# Designing a nanobody against the BLUF domain of photoactivated adenylate cyclase

The target was the BLUF domain of photoactivated adenylate cyclase subunit alpha from Euglena gracilis.

Target sequence: LITLTYISQAAHPMSRLDLASIQRIAFARNESSNITGSLLYVSGLFVQTLEGPKGAVVSLYLKIRQDKRHKDVVAVFMAPIDERVYGSPLDMT

Starting nanobody, numbered sequentially along the chain: QLQLVESGGGLVQAGGSMRLSCAASRNAILIYVGWHRQAPGKQRELVAKIIADKPTYADSVKGRFTISRDNTKNTVYLQMNSLKVEDTAVYYCAAIALDLPPLYWGQGTQVTVSS

Modelled complex:
Amino acid sequence: LITLTYISQAAHPMSRLDLASIQRIAFARNESSNITGSLLYVSGLFVQTLEGPKGAVVSLYLKIRQDKRHKDVVAVFMAPIDERVYGSPLDMT
Amino acid sequence: QLQLVESGGGLVQAGGSMRLSCAASRNAILIYVGWHRQAPGKQRELVAKIIADKPTYADSVKGRFTISRDNTKNTVYLQMNSLKVEDTAVYYCAAIALDLPPLYWGQGTQVTVSS
């Protein structure tokens, strides 16, 4: 298991509908890949933590970097973990 | 909880220099640190930020201001050189810790640049 946290800038201001859509898609994608985590949107920034098998987390992160809804994506922490912190595929905050 | 306390503001003559400090209340891994400012009658604007040890600056301060951090003191700095009257504002420190907390703000410190 690993954890990976990234920060990025939203490409444009995100509405409640935009965030609901992102939440729905990310939840399903994370669940299917055995990934748990969280997503924060604040002041035009996304902060996301992903927990799961190394291959799944790295693969998902590479896809996330290509998403046009944000830019300047930077991984700010990555480490092996013994157990998950998050209990669901996506905790929105 | 994370508390941010700014210091170092005050009155300075145009062309002068000043360094602002922002102390964090505990050891936390800060994944975002930034300085914002709000002039009278204007919206708060980003001045400088550090993400993954990479500083970036607003165009209005590039070349004059330097953001830095000292992780051993849990302190973020803004060195302001060649100050202009238009730099007069309340300056706010902002940070995001690695744990999933919100963006935290300091209470602000006044910087006044006189001609």

All structures and effects on binding described here were computed, and none was checked by experiment.

## Position 100 in CDR3 and position 49 in CDR2

The first candidate had glutamine in place of the binder's Leu100, which had no consistent contact with the target. It scored about level with the starting design, which remained the baseline. Glutamine found no lasting partner either.

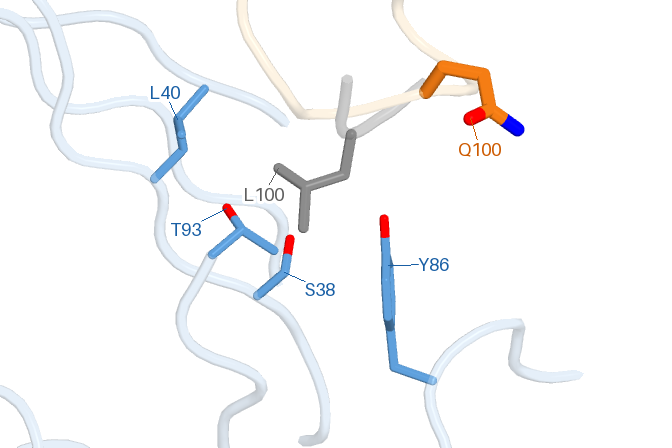
Glutamine in place of Leu100, with the old side chain gray, the new one orange, and target Ser38, Leu40, Tyr86 and Thr93 blue. Throughout, dashed lines are the polar contacts of just the one model drawn; the text counts only contacts that most of the models share.

Next came serine in place of Lys49, which lightly touched target Gln9. This candidate was inferior by the score. The nanobody could no longer be placed reliably, perhaps because serine was too short to reach Gln9.

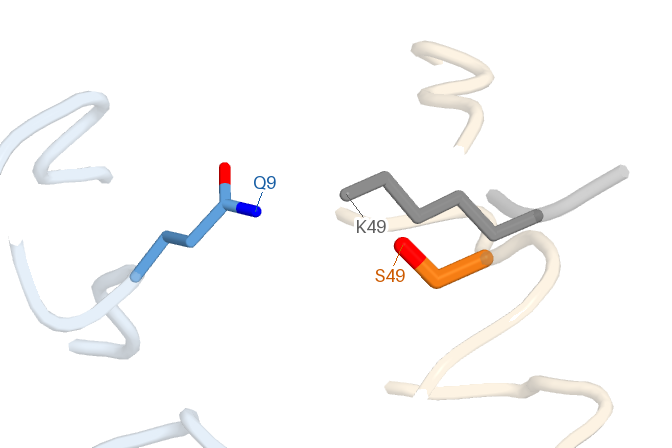
Serine in place of Lys49, shown with target Gln9.

Tyrosine in place of Lys49 put a larger residue at the same light contact. The score judged it inferior, and the binding orientation was uncertain. Together, the two changes suggested that lysine's flexible reach or charge mattered more than bulk.

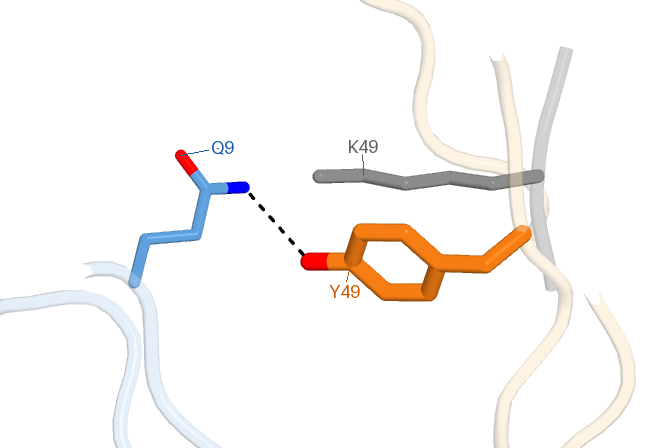
Tyrosine in place of Lys49, shown with target Gln9.

Histidine in place of the unengaged Leu100 left the score essentially unchanged and was not kept. Binder Ile96 gained contact with target Leu40, but histidine had no stable partner, so position 100 appeared to contribute little.

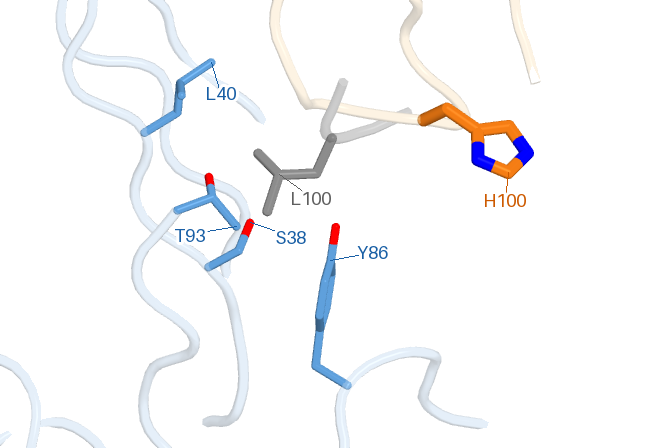
Histidine in place of Leu100, with target Ser38, Leu40, Tyr86 and Thr93.

## The loops around target Ile7, Val76 and Phe77

One candidate combined arginine in place of Ile29, a CDR1 residue without a regular partner, and glutamine in place of Pro101, which grazed target Leu40. It was superior by the score and became the baseline. Arg29 lay against target Phe77 and hydrogen-bonded to the backbone of target Val76, while Gln101 made no persistent contact. The arginine contacts offered a plausible explanation, but neither change had been tested alone.

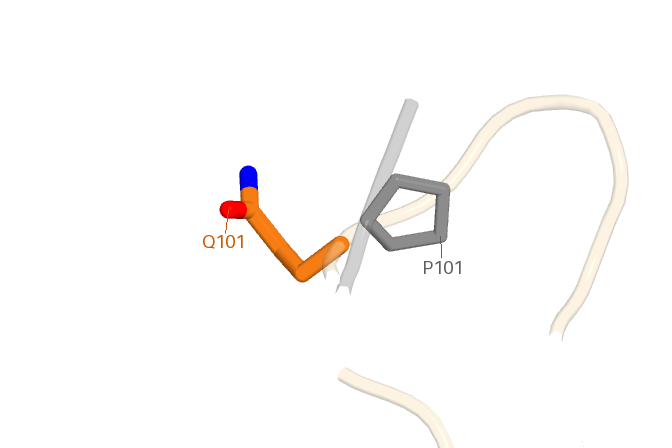
Glutamine in place of Pro101, with no target residue near enough to be drawn.

Phenylalanine in place of Ala52 was paired with tyrosine in place of Leu98. The alanine had brushed target Val74 and Val76, and the leucine had rested on target Thr5 and Phe77. By the score, the pair was far inferior. No dependable arrangement of the complex emerged, possibly because one or both rings crowded the target's strands.

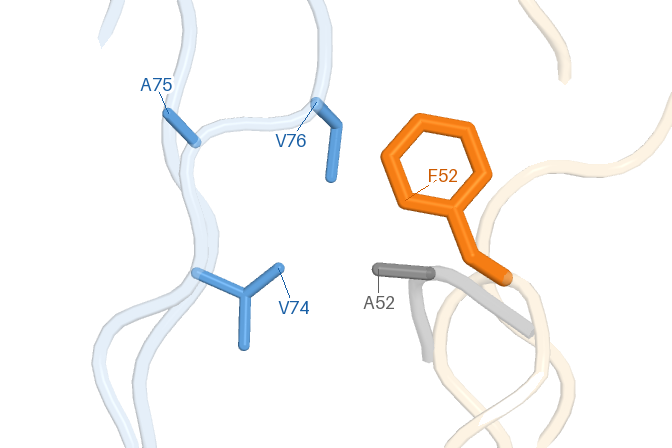
Phenylalanine in place of Ala52, with target Val74, Ala75 and Val76.

Tryptophan in place of Ile51 enlarged a side chain that sat against target Ile7. The result was inferior by the score. Tryptophan reached target Ile7, Ser8, Gln9, Leu45 and Asp72, and binder Tyr32 and Lys49 formed hydrogen bonds with target Ser43. However, binder Ile31 lost target Val76, Leu98 lost target Thr5, and Lys49 lost the hydrogen bond it made to target Gln9 in the baseline. The large ring seemed to gain its contacts at the expense of more useful ones.

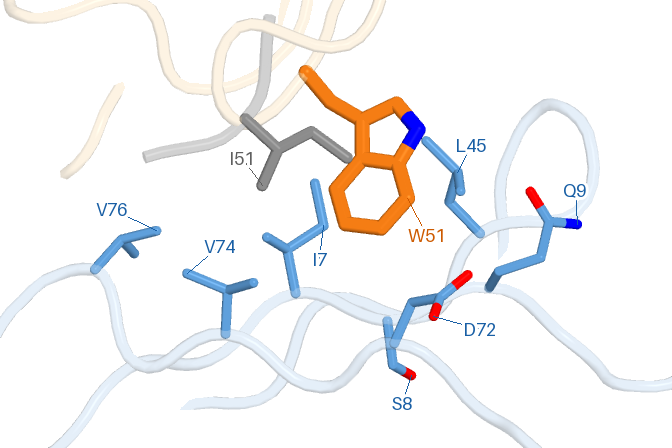
Tryptophan in place of Ile51, with target residues including Ile7, Gln9, Leu45 and Asp72.

Valine in place of Ile31 shortened a side chain touching target Val76. This candidate proved inferior by the score. Valine kept that contact, binder Ile51 reached target Val74, and binder Gln101 hydrogen-bonded to target Ser38 and Thr49. These contacts did not explain the decline, although valine may have filled the space less completely.

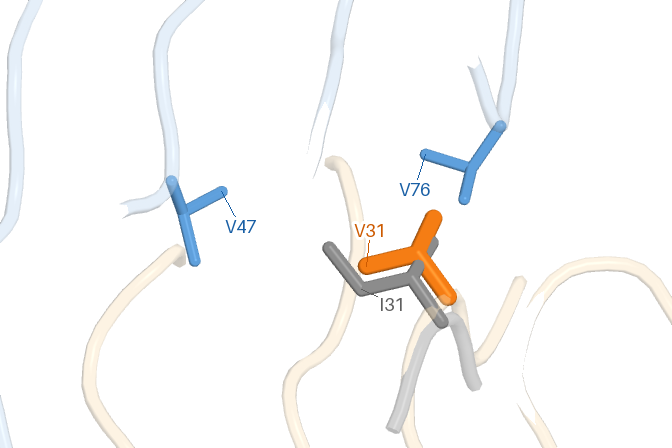
Valine in place of Ile31, with target Val47 and Val76.

## CDR3 and CDR1 near target Leu40 and Phe77

Lysine in place of Pro102 altered a residue that only skimmed target Leu40. The candidate was far superior by the score and became the baseline. Lysine touched Leu40 just as lightly, so direct contacts did not account for the gain. Its positive charge or an effect on loop shape may have helped.

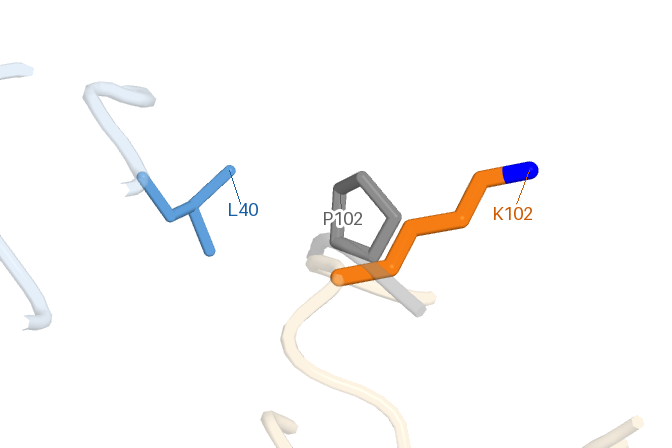
Lysine in place of Pro102, shown with target Leu40.

Isoleucine in place of Arg29, which lay against target Phe77, restored the starting residue. The score hardly moved, and arginine was retained. Isoleucine made no lasting contact, while binder Ile96 picked up target Leu40. Arginine's contact therefore appeared dispensable in this baseline.

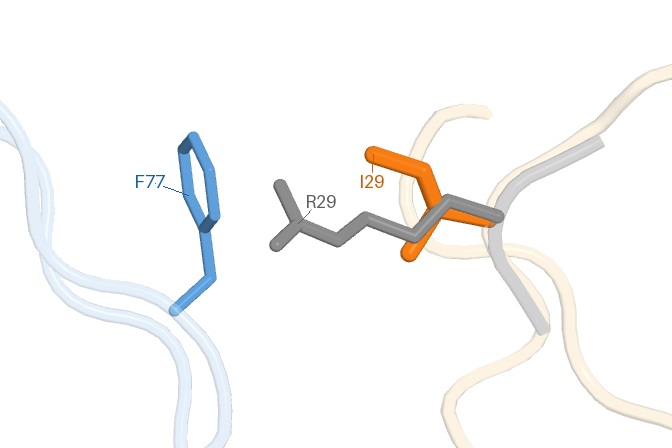
Isoleucine in place of Arg29, shown with target Phe77.

Another candidate carried asparagine in place of Ile31, then touching target Ile7 and Val76, and phenylalanine in place of Leu98, touching target Thr5 and Phe77. The score rated it far inferior. Asn31 met Val76 and hydrogen-bonded to its backbone, while Phe98 kept only Phe77. The nanobody shifted, bringing its His36 and Arg44 to target Ser43 and its Leu46 to target Leu45. Its Arg29, Tyr32 and Leu103 left target Phe77, Leu45 and Val42, respectively. Added polarity, added bulk or both may have upset the hydrophobic fit.

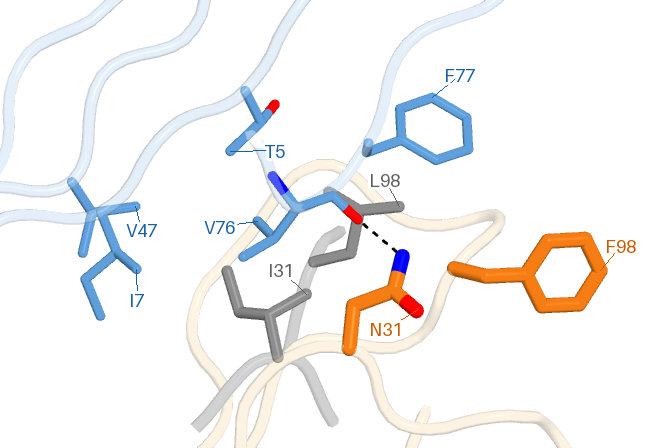
Asparagine in place of Ile31 and phenylalanine in place of Leu98, with target Thr5, Ile7, Val47, Val76 and Phe77.

With tyrosine in place of Lys102, which grazed target Leu40, the design was inferior by the score. Tyrosine also only grazed Leu40. Binder Ile51 gained target Val74, but binder Lys49 lost its hydrogen bond to target Gln9. Lysine apparently offered something beyond the removal of proline.

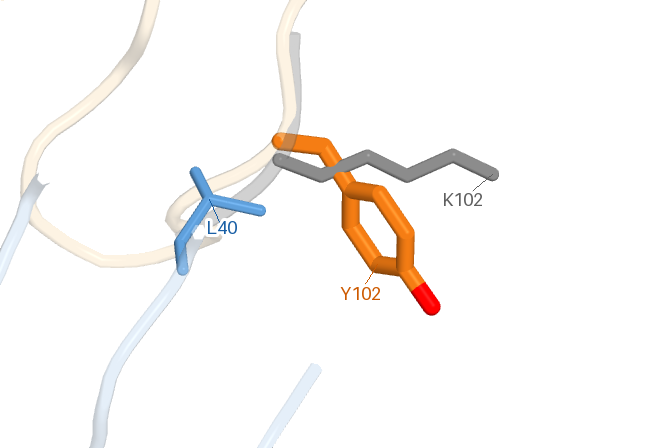
Tyrosine in place of Lys102, shown with target Leu40.

## CDR3 near target Thr5, Thr49 and Tyr86

Arginine in place of Gln101 changed a residue that by now hydrogen-bonded to target Thr49. The candidate was comparable by the score and was not adopted. Arginine bonded to target Thr5, Thr49 and Tyr86, but the cost of stripping water from a charged group may have offset the extra bonds.

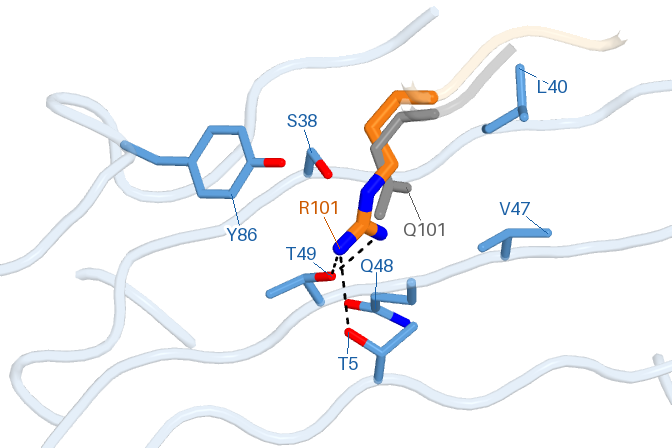
Arginine in place of Gln101, with target residues including Thr5, Thr49 and Tyr86.

Glutamate in place of Leu98 brought a negative charge to the contact with target Thr5 and Phe77. This design was far inferior by the score and had no well-defined placement. A carboxylate was probably ill suited to burial against the aromatic ring.

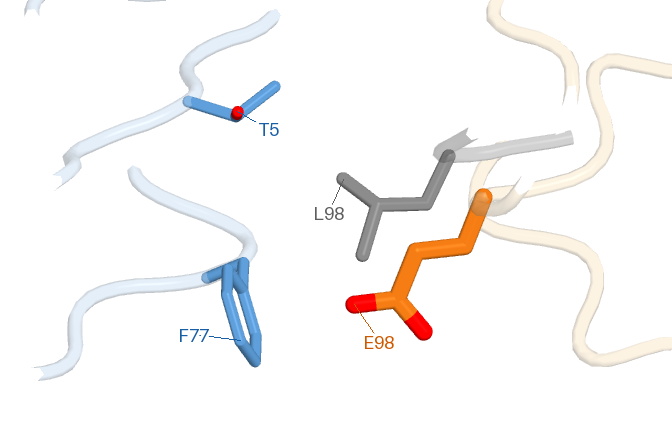
Glutamate in place of Leu98, with target Thr5 and Phe77.

Tryptophan in place of Gln101 exchanged the hydrogen-bond partner of target Thr49 for a broad ring. Slightly superior by the score, this candidate became the baseline. Tryptophan spread over target Ser38, Leu39, Leu40, Val47, Gln48, Thr49 and Tyr86, and hydrogen-bonded to that tyrosine. Binder Ile96 also settled against target Leu40 and Val47. A nonpolar ring bearing a hydrogen-bond donor likely suited this mixed surface, though the benefit was small for so much contact.

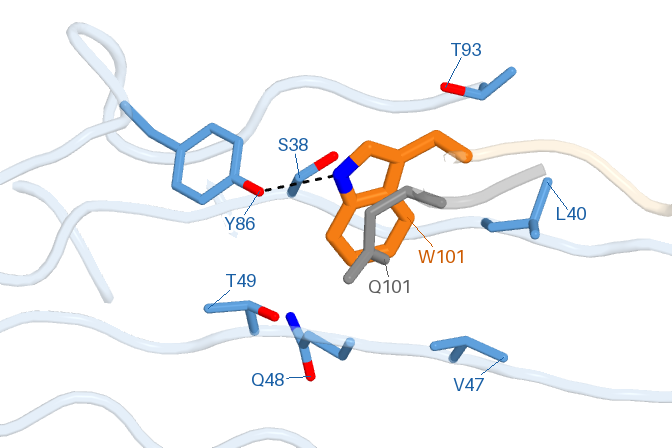
Tryptophan in place of Gln101, with target residues including Ser38, Leu40, Val47, Thr49 and Tyr86.

## CDR2 and the base of CDR3

Leucine in place of Ile51, which contacted target Ile7, came with phenylalanine in place of Ala52, which brushed target Val74 and Val76. The combination was far inferior by the score, and its orientation on the target was unresolved. Phe52 had appeared in an earlier unfavorable pair, making crowding there plausible, but leucine could also have contributed.

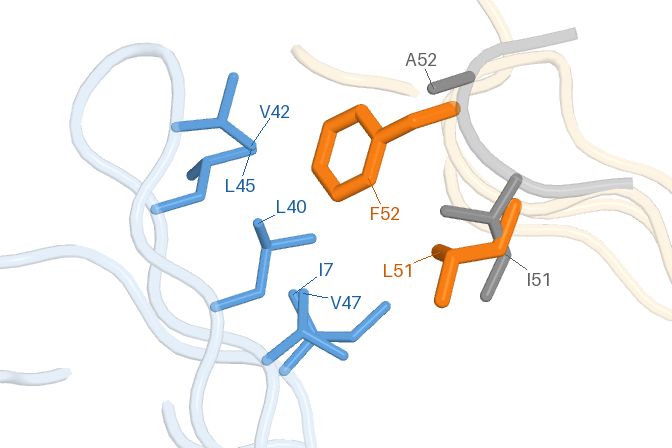
Leucine in place of Ile51 and phenylalanine in place of Ala52, with the old binder overlaid on the new pose and target Ile7, Leu40, Val42, Leu45 and Val47 shown.

Tryptophan in place of Ala52, beside the same two target valines, accompanied asparagine in place of Leu103, which rested on target Val42. The score marked this pair as far inferior, and the model gave no trustworthy placement. Excess bulk in CDR2, loss of a hydrophobic contact in CDR3, or both could have been responsible.

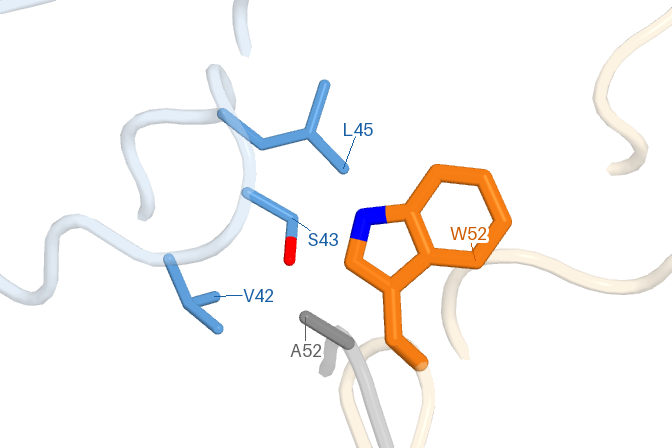
Tryptophan in place of Ala52, with the old binder overlaid on the new pose and target Val42, Ser43 and Leu45 shown.

Methionine in place of Lys102 put an uncharged chain of similar length at the glancing contact with target Leu40. It was far inferior by the score. That light contact persisted, but binder Ile96 lost target Leu40 and Val47. Since proline, tyrosine and methionine all fared worse than lysine, positive charge was a likely advantage here.

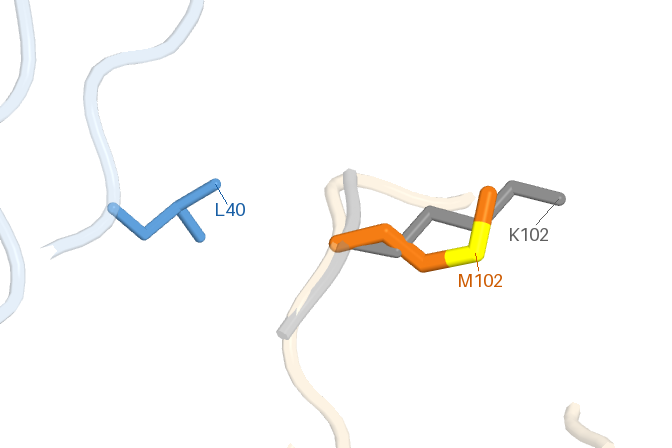
Methionine in place of Lys102, shown with target Leu40.

## The interface as a whole

The best design carried arginine in place of Ile29, tryptophan in place of Pro101 and lysine in place of Pro102. It was far superior to the starting design by the score, and its interface was predicted with confidence.

Final nanobody: QLQLVESGGGLVQAGGSMRLSCAASRNARLIYVGWHRQAPGKQRELVAKIIADKPTYADSVKGRFTISRDNTKNTVYLQMNSLKVEDTAVYYCAAIALDLWKLYWGQGTQVTVSS

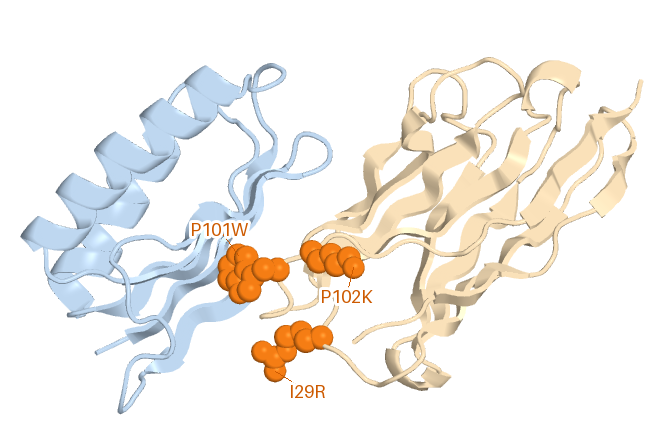
The final complex, with the target pale blue, the binder pale orange and the side chains that differ from the start as orange spheres.

The predictions favored hydrophobic side chains laid across the target's strands. In CDR1, Ile31 met target Val47 and Val76, and Tyr32 met target Ile7 and Leu45. In CDR2, Ile51 also covered target Ile7. In CDR3, Ile96 lay on target Leu40 and Val47, Leu98 on target Thr5 and Phe77, and Leu103 on target Val42, while tryptophan at 101 added a slight advantage around target Thr49 and Tyr86.

Around this core, the predictions favored lysine at binder position 49, within hydrogen-bonding reach of target Gln9, and especially at 102, despite its minimal contact. Binder positions 29 and 100 tolerated the alternatives tried. The modeled results argued against shortening Ile31, enlarging Ile51 to tryptophan, putting a negative charge at 98 or replacing either lysine. Aromatic rings at binder positions 52 and 98 also looked unfavorable, although they were only ever tested alongside another change.